# Reading a minibinder interface on a hydrogenase maturation protease

The surface covered on this Chloroflexota hydrogenase maturation protease has two parts: a helical patch where leucines and a proline sit among acidic side chains, and neighbouring loops that display histidine, glutamine, leucine and tyrosine. A minibinder of 74 residues lies across both, with two helices joined by a loop.

Target sequence: MKSEKWVVGIGNPLRGDDGAGWAVVEALAELTVGPMQTVCVHQLLPELLDTIHTAERVIFVDASVDGEPGSVMVTSIQPTPDGPASSHQLHPAVLLAMGGELYGRMPPATLITITGQDFGYQEQLSPPVQQAVAAAVCQIEKMMQAKEPVL

Starting binder: SAIPVMYAYLGAFVVGQIAEAEALIRRERGYSDEEKEELIRGVAERILRDGARYLRFIEKFRPDEEREERRRRQ

Computed backbone of the complex, before any changes:
Amino acid sequence: MKSEKWVVGIGNPLRGDDGAGWAVVEALAELTVGPMQTVCVHQLLPELLDTIHTAERVIFVDASVDGEPGSVMVTSIQPTPDGPASSHQLHPAVLLAMGGELYGRMPPATLITITGQDFGYQEQLSPPVQQAVAAAVCQIEKMMQAKEPVL
Amino acid sequence: SAIPVMYAYLGAFVVGQIAEAEALIRRERGYSDEEKEELIRGVAERILRDGARYLRFIEKFRPDEEREERRRRQ
């Protein structure tokens, strides 16, 4: 069985722009064909490792409070055993380090963040984040079609 | 090892996330007190379900780690 490429949308769609990752993943599910799999989660849990540890590649999509609203940042993720001490949530790098210890390997991973504008309890994305979602979808499609990884 | 780290995050996950979610929801200006209570209950129920799944995942690996630890002590 061939390894699959996974896109993981992270966030809470009830909290405005915190739904950006889910919006990207939902748009990808409508547009793409081939060996791409998608899932949306409210947060990363170690259980996700059962799904992604055999993947060819993983892309995480999340919102950020850092930077200009509507910015799309793309970062290669390195496993890091120590996460932010004050976090109540697992960072992708910590999850990958757990997977490496438990399964002996983890796929290459990328984090895409969209800087949000409004995180209030509402289900609408702000206009700059709506545009960023479209840009992120295009970026991921290009990454998934490349024969060599593109950042 | 990964097991102690997973237990540390589980504790922070359940207690910290419920408290943080409650604080944020109670500050929200667009909801009645009744709506806030329903939202808090729903979020807490989700966090507890996720905590149970997290715990079940940890337990999947615990017997192997105990066996490995006994071997090291020999």
């Amino acid at each position: 069985m061939k390894s699959e490429k996974w896109v993981v949308g992270i966030g809470n769609p009830l909290r405005g722009d915190d739904g950006a990752g889910w919006a990207v993943v939902e748009a990808l599910a409508e547009l793409t064909v081939g060996p791409m799999q998608t899932v949306c989660v409210h947060q990363l849990l170690p259980e996700l490792l059962d799904t992604i540890h055999t993947a060819e590649r993983v892309i995480f999509v999340d919102a950020s409070v850092d930077g200009e609203p509507g910015s799309v940042m793309v970062t290669s993720i390195q496993p890091t055993p120590d996460g932010p001490a004050s976090s109540h949530q697992l960072h992708p790098a910590v999850l990958l380090a757990m997977g490496g210890e438990l399964y002996g390997r983890m796929p290459p991973a990328t984090l895409i963040t969209i800087t949000g504008q409004d995180f209030g309890y509402q289900e609408q994305l702000s206009p700059p984040v709506q545009q960023a979602v479209a840009a992120a979808v295009c970026q991921i499609e290009k990454m998934m079609q490349a024969k060599e990884p593109v950042l | 090892s990964a097991i102690p780290v997973m237990y540390a995050y589980l504790g922070a996950f359940v207690v910290g996330q419920i408290a943080e979610a409650e604080a944020l929801i109670r500050r929200e200006r667009g909801y009645s007190d009744e709506e806030k209570e329903e939202l808090i209950r729903g979020v807490a129920e989700r966090i507890l379900r996720d905590g149970a799944r997290y715990l079940r995942f940890i337990e999947k690996f615990r017997p192997d780690e105990e066996r490995e630890e006994r071997r090291r002590r020999q």

All structures and binding outcomes here are computational estimates, and none has been measured. Each design mutates the baseline, meaning the best binder so far. Mutations always refer to the binder.

## 1. Phe13Ser + Arg46Tyr

Phe13, in helix 1, rests against target Gln43 and Leu45, while Arg46, in helix 2, meets target His42. Computed binding drops sharply, and the starting design remains the baseline. The variant cannot be placed reliably on the target. Losing the ring's nonpolar cover is a plausible cause, but either mutation could be responsible.

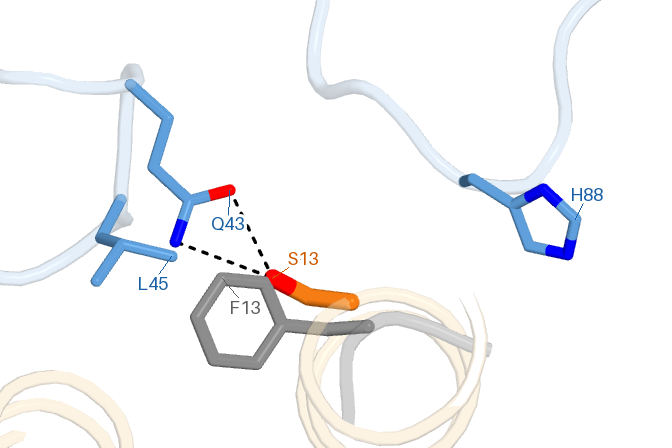
Phe13Ser beside target Gln43, Leu45 and His88, with the old side chain gray, the new one orange and target residues blue. Dashes in these pictures mark polar contacts in a single prediction; the text counts only contacts that most of the models share.

## 2. Glu20Asp

Glu20, in helix 1, only grazes target His88. Shortening it leaves computed binding essentially unchanged, and the mutation is not kept. Asp20 and the backbone of binder Gly16 both hydrogen-bond to that histidine, perhaps merely replacing bonds to water.

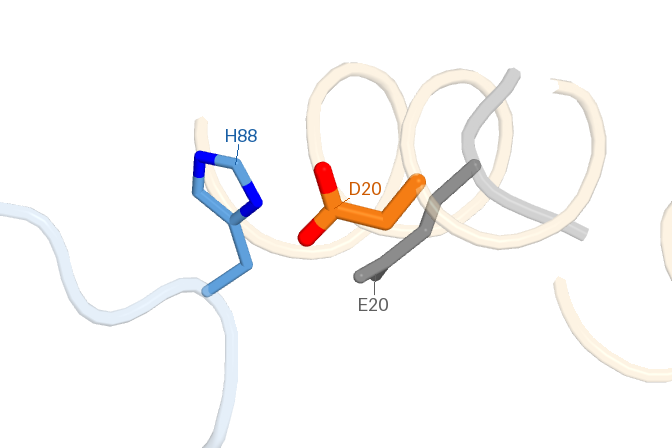
Glu20Asp beside target His88.

## 3. Ala2Leu + Val43Glu

Ala2, early in helix 1, touches target Glu101 and Leu102; Val43, in helix 2, has no stable partner. The pair brings a large predicted gain and becomes the baseline.

Leu2 meets the same residues with a bigger nonpolar surface. Glu43 hydrogen-bonds to target Asn12 and Tyr121 and lies against the tyrosine, whose backbone gains a bond from binder Glu28. Both ends of the interface may be better anchored, though the two contributions cannot be separated.

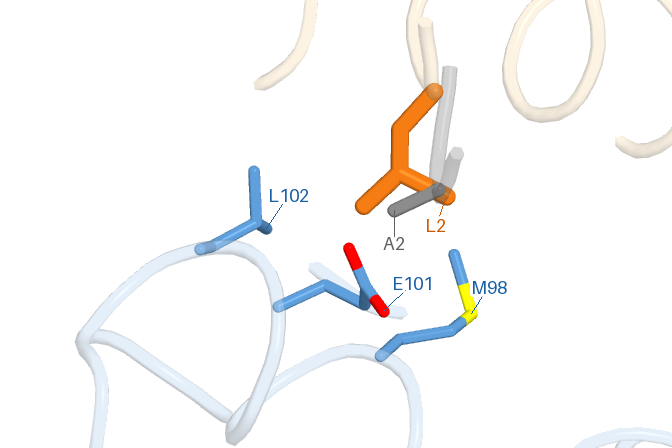
Ala2Leu with target Met98, Glu101 and Leu102.

## 4. Tyr9Phe

Tyr9, in helix 1, leans on target Leu90 and hydrogen-bonds to its backbone. Removing the hydroxyl is computed to be favorable, so Phe9 is carried forward. The ring now nestles among target Leu45, Ser87, His88, Gln89 and Leu90, suggesting that close packing can more than repay a lost hydrogen bond.

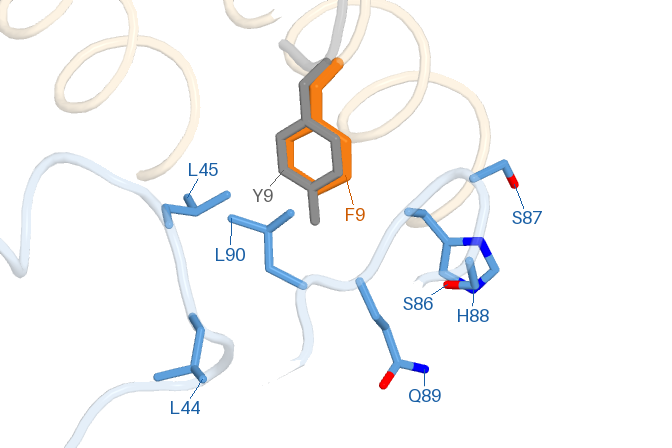
Tyr9Phe among target Leu44, Leu45 and Ser86 through Leu90.

## 5. Glu20Asp + Arg46Leu + Tyr54Leu

In this baseline, Glu20 hydrogen-bonds to target His88, Arg46 touches target His42 and bonds to Gln43, and Tyr54, in helix 2, covers target Leu45 and Pro46. The result is a much poorer predicted binder, which is set aside.

Asp20 retains its bond, but Leu46 cannot form one, and Leu54 reaches only the proline. Binder Glu43 and Asp50 also lose hydrogen bonds. Since Glu20Asp alone was neutral, the leucines are the likelier culprits.

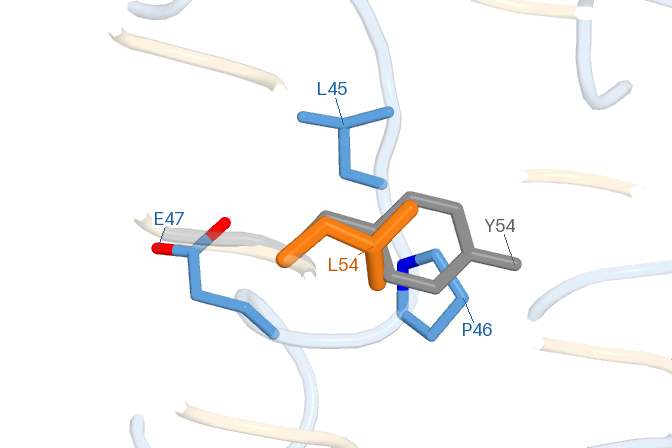
Tyr54Leu near target Leu45, Pro46 and Glu47.

## 6. Leu39Tyr + Glu43Asp + Phe57Leu

Along helix 2, Leu39 makes no lasting contact, Glu43 bonds to target Asn12 and Tyr121, and Phe57 spans target Pro46, Glu47, Leu49, Asp50 and Leu102. The predicted loss is large, and the baseline stands. No dependable arrangement of the complex emerges, so it is only a guess that the smaller Asp43 and Leu57 fall short of their partners.

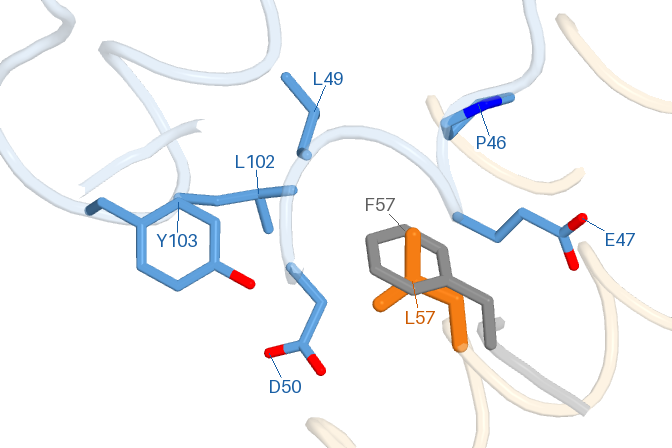
Phe57Leu with target Pro46, Glu47, Leu49, Asp50, Leu102 and Tyr103.

## 7. Asp50Ser + Lys60Tyr

In helix 2, the binder's Asp50 hydrogen-bonds to target Gln43, and Lys60 forms a salt bridge with the target's own Asp50. Computed binding goes down, and neither mutation is kept. Ser50 preserves the hydrogen bond, but Tyr60 finds no steady partner and binder Phe57 loses some packing. The missing charge pair is the likelier cause.

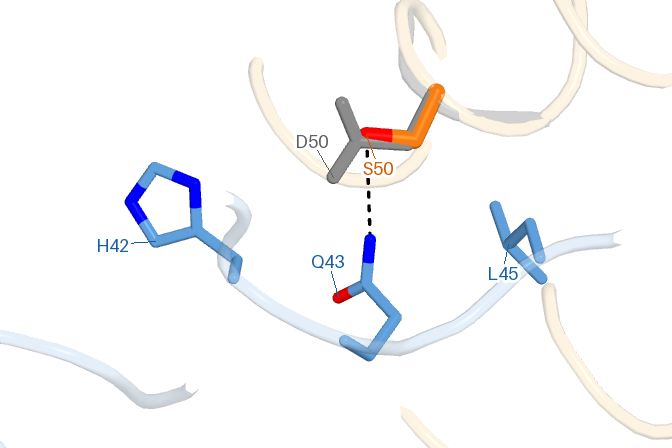
Binder Asp50Ser near target His42, Gln43 and Leu45.

## 8. Gln17Ser + Phe61Val + Glu65Tyr

Gln17, in helix 1, touches target His88 and bonds to its backbone. In helix 2, Phe61 contacts target Leu102 and Tyr103, while Glu65 has no regular partner. Computed binding goes up, and all three mutations enter the baseline.

Ser17 bonds to target Gln43 instead, and Val61 keeps only the leucine contact. Tyr65 lies against target Glu101 and Leu102, hydrogen-bonding to the glutamate. Its ring may compensate for the one removed at 61, but no design isolates that effect.

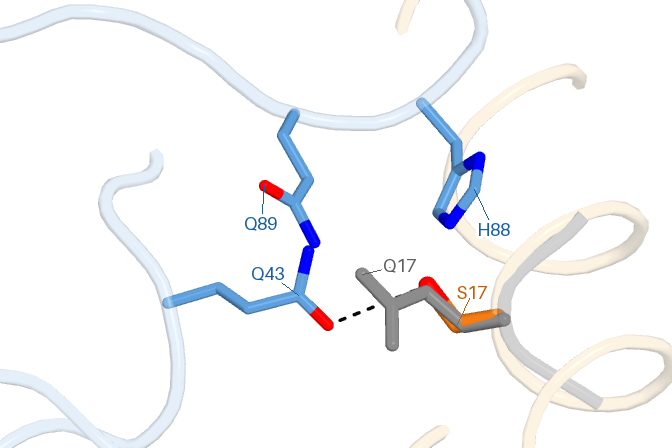
Gln17Ser with target Gln43, His88 and Gln89.

## 9. Leu2Val + Phe57Ala

Leu2 sits against target Met98, Glu101 and Leu102; Phe57 now covers target Pro46, Glu47, Asp50 and Leu102. Trimming both is computed to be unfavorable, so the baseline holds. Val2 misses the methionine, and Ala57 retains only target Glu47. Less buried nonpolar surface probably explains the loss.

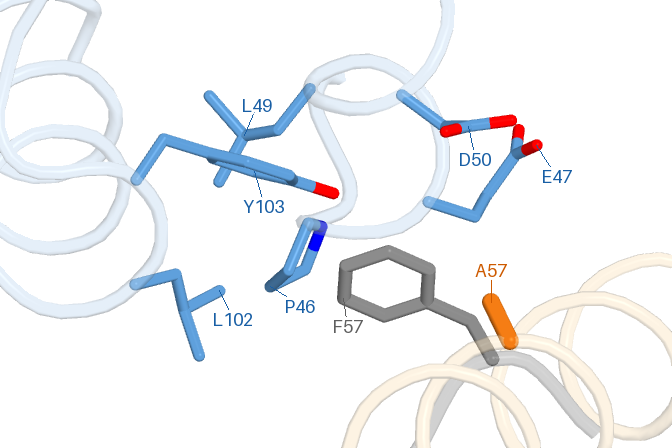
Phe57Ala facing target Pro46, Glu47, Leu49, Asp50, Leu102 and Tyr103.

## 10. Phe13Leu + Ser17Asn + Phe57Ile

Phe13 contacts target Gln43 and Leu45, Ser17 bonds to that glutamine, and Phe57 covers the helical patch around target Pro46. Computed binding falls steeply, and the design is dropped. Its placement is too uncertain to assign contacts. Branched side chains may substitute poorly for flat rings, although Asn17 could also contribute.

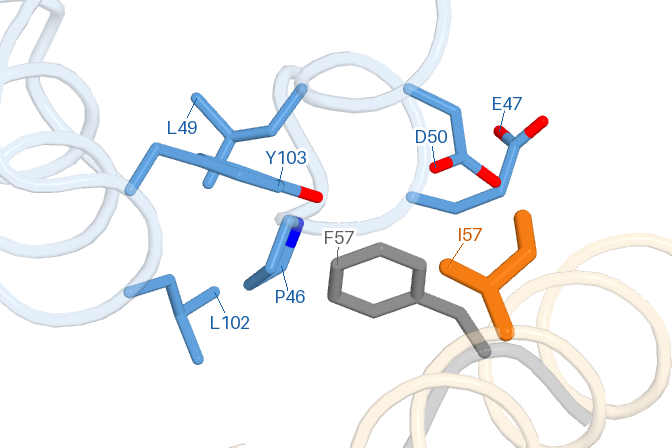
Phe57Ile, overlaid on the baseline's pose, with target Pro46, Glu47, Leu49, Asp50, Leu102 and Tyr103.

## 11. Tyr54Phe

Tyr54 lies over target Leu45 and Pro46. Predicted binding holds level, and the baseline keeps tyrosine. Phe54 makes the same contacts, which suggests that the ring does the work and the hydroxyl adds little.

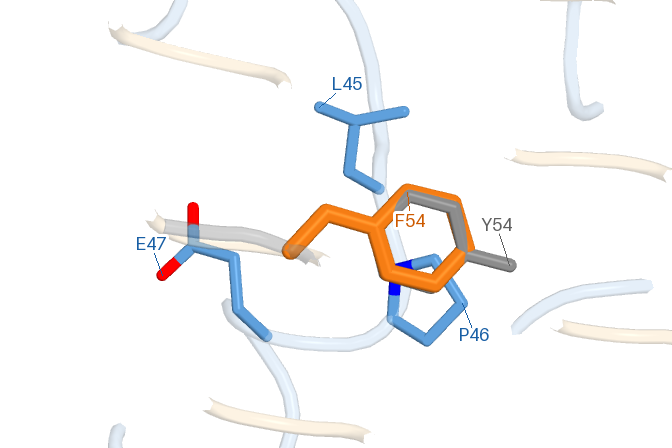
Tyr54Phe beside target Leu45, Pro46 and Glu47.

## 12. Tyr31Phe + Arg53Tyr

Tyr31, in the binder's loop, bonds to the backbone of target Tyr121; Arg53, in helix 2, rests on target Glu47. There is no clear predicted gain or loss, and neither is adopted. Phe31 trades its bond for packing on the same tyrosine, while Tyr53 only brushes the glutamate. Neither original interaction appears essential.

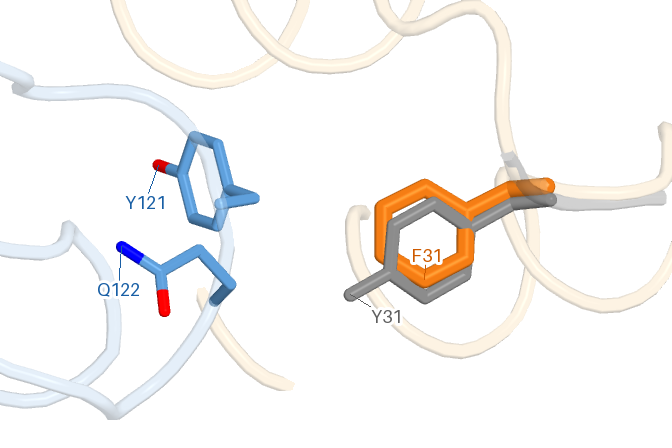
Tyr31Phe near target Tyr121 and Gln122.

## 13. Glu28Tyr + Tyr54Val

Loop residue Glu28 touches target Tyr121 and bonds to its backbone, and Tyr54 covers target Leu45 and Pro46. This is a poorer predicted binder, and it is not kept.

Both new residues retain those partners, and Tyr28 adds target Gly120, so the local contacts do not explain the loss. The smaller Val54 may shift the helices, since binder Leu2, Met6 and Ser17 lose contacts while others form.

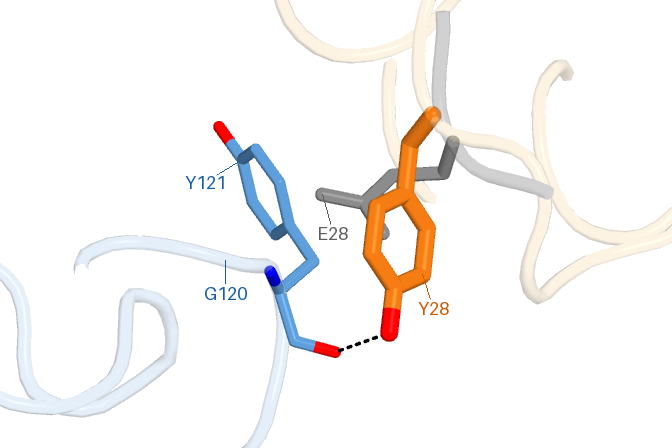
Glu28Tyr with target Gly120 and Tyr121.

## 14. Ala21Glu + Asp50Gly + Phe57Val

Ala21, in helix 1, lightly touches target Tyr121, binder Asp50 skims target His42 and Leu45, and Phe57 spans the helical patch. A large predicted loss leaves the baseline in place.

Glu21 bonds to target Tyr121, but binder Glu43 loses its hold there, perhaps repelled by the added charge. Val57 no longer reaches target Asp50 or Leu102, and flexible glycine may destabilize helix 2.

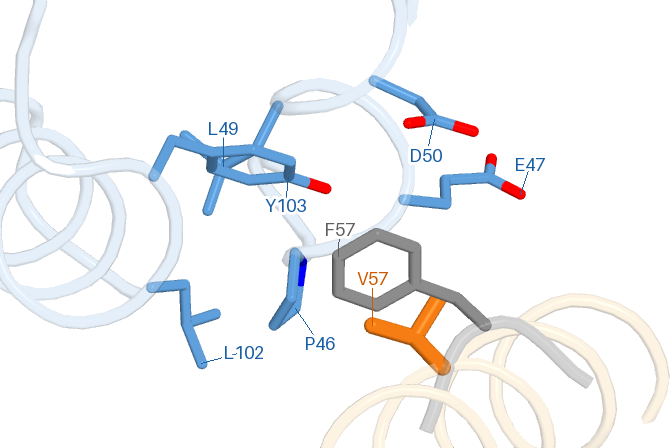
Phe57Val with target Pro46, Glu47, Leu49, Asp50, Leu102 and Tyr103.

## 15. Glu20Asp

Unlike in design 2, Glu20 already hydrogen-bonds to target His88. Computed binding stays about the same, so glutamate remains. Asp20 keeps the bond and binder Ala12 settles against the histidine; either acid apparently serves.

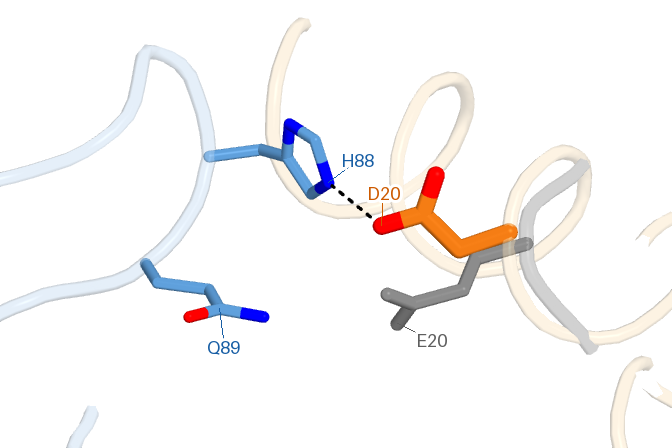
Glu20Asp near target His88 and Gln89.

## 16. Phe57Arg

Phe57 touches both nonpolar target residues (Pro46, Leu102) and acidic ones (Glu47, Asp50). Arginine is computed to be unfavorable and is not retained.

Arg57 forms a salt bridge with target Asp50 and bonds to target Tyr103, but abandons the proline and leucine. Binder Lys60 also loses its salt bridge. The design seems to give up hydrophobic packing merely to exchange one charge pair for another.

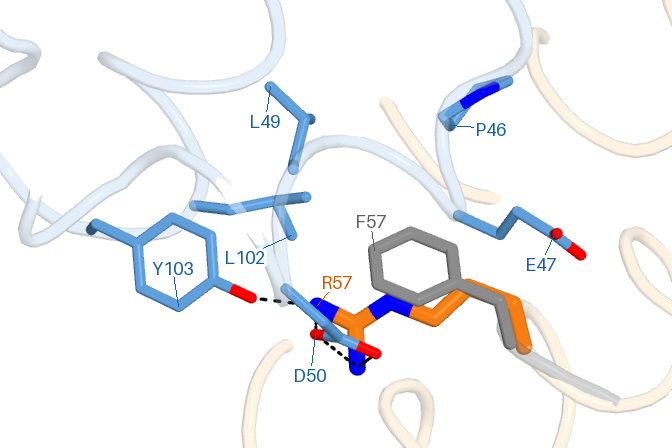
Phe57Arg among target Pro46, Glu47, Leu49, Asp50, Leu102 and Tyr103.

## 17. Ala12Leu + Lys60Arg

Ala12, in helix 1, grazes target Ser87 and His88, and Lys60 pairs with target Asp50. Computed binding hardly moves, and the baseline is unchanged. Leu12 stays marginal and Arg60 preserves the salt bridge, suggesting that charge is what counts at 60.

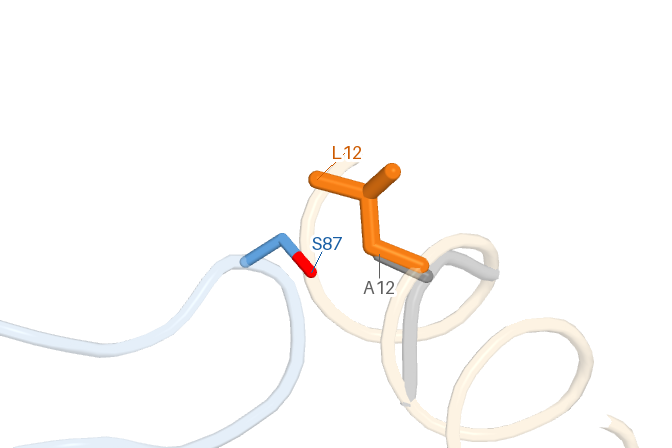
Ala12Leu beside target Ser87.

## 18. Phe9Leu + Tyr54Phe + Glu68Gln

Phe9 contacts target Leu45 and His88 through Leu90, Tyr54 covers target Leu45 and Pro46, and Glu68, in helix 2, has no steady partner. The combination is predicted to be roughly neutral and is not adopted. Leu9 meets target Pro46 and Leu90, Phe54 keeps its contacts, and Gln68 just reaches target Leu102. Position 9 apparently accepts more than one nonpolar shape.

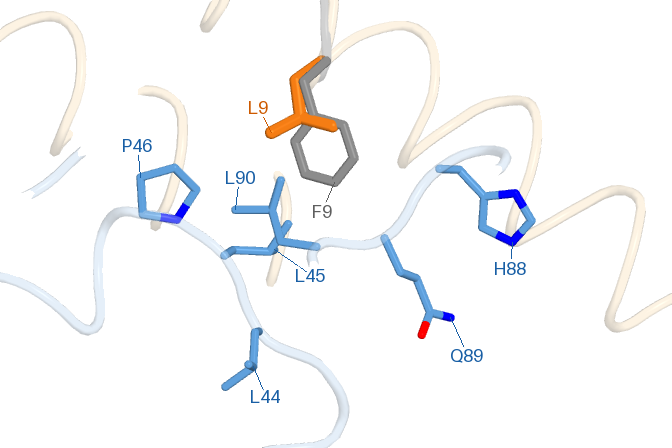
Phe9Leu with target Leu44 through Pro46 and His88 through Leu90.

## 19. Phe9Tyr + Ala12Ser

Phe9 lies between target Leu45 and the His88 loop, which Ala12 only skims. Predicted binding is comparable, and the baseline stays. Tyr9 bonds to the backbone of target His88, Gln89 and Leu90, and Ser12 to that of target Ser87. These bonds may only repay the cost of shedding water. Given design 4, Ser12 or the intervening mutations may offset a penalty for tyrosine.

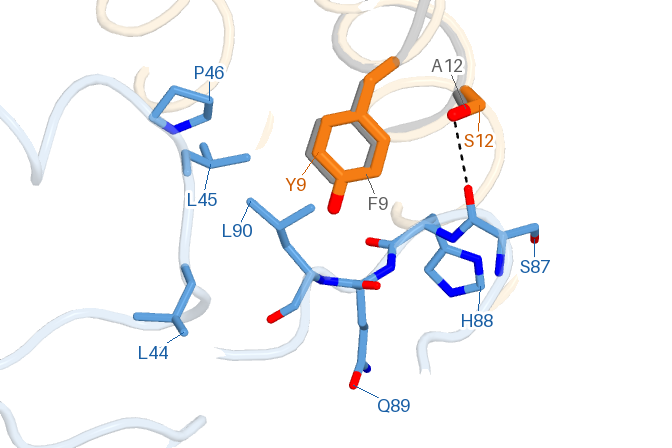
Phe9Tyr + Ala12Ser with target Leu44 through Pro46 and Ser87 through Leu90.

## What the predictions favor

The best overall is design 8, a far better predicted binder than the start, with a confidently modelled interface. It carries Ala2Leu + Tyr9Phe + Gln17Ser + Val43Glu + Phe61Val + Glu65Tyr.

Final binder: SLIPVMYAFLGAFVVGSIAEAEALIRRERGYSDEEKEELIRGEAERILRDGARYLRFIEKVRPDYEREERRRRQ

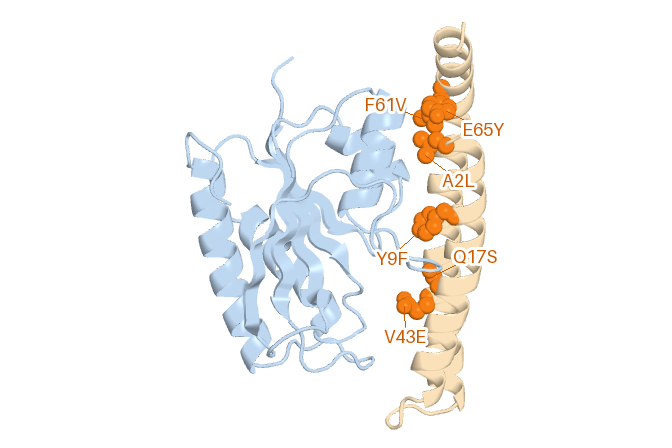
The final complex, with the target pale blue, the binder pale orange and side chains that differ from the start as orange spheres.

The predictions favor broad nonpolar cover over target Leu45, Pro46, Leu90, Met98 and Leu102. On the binder, that means phenylalanine at 57, an aromatic ring at 54 and probably at 13, leucine at 2, and phenylalanine or leucine at 9. Every design replacing Phe57 loses computed binding, although only arginine is tested alone. Tyr65, introduced with Ser17 and Val61, extends the cover at target Glu101 and Leu102.

Around this core, they favor polar side chains that reach a specific partner: glutamate at 43 for target Asn12 and Tyr121, and lysine or arginine at 60 for target Asp50. Either acid at 20 suits target His88.

Although much of the evidence comes from combined mutations, the predictions argue against shrinking the rings at 13, 54 and 57, removing the positive charge at 60, or crowding binder Glu43 with another acid. New polar contacts are a poor trade when they cost the packing at position 57.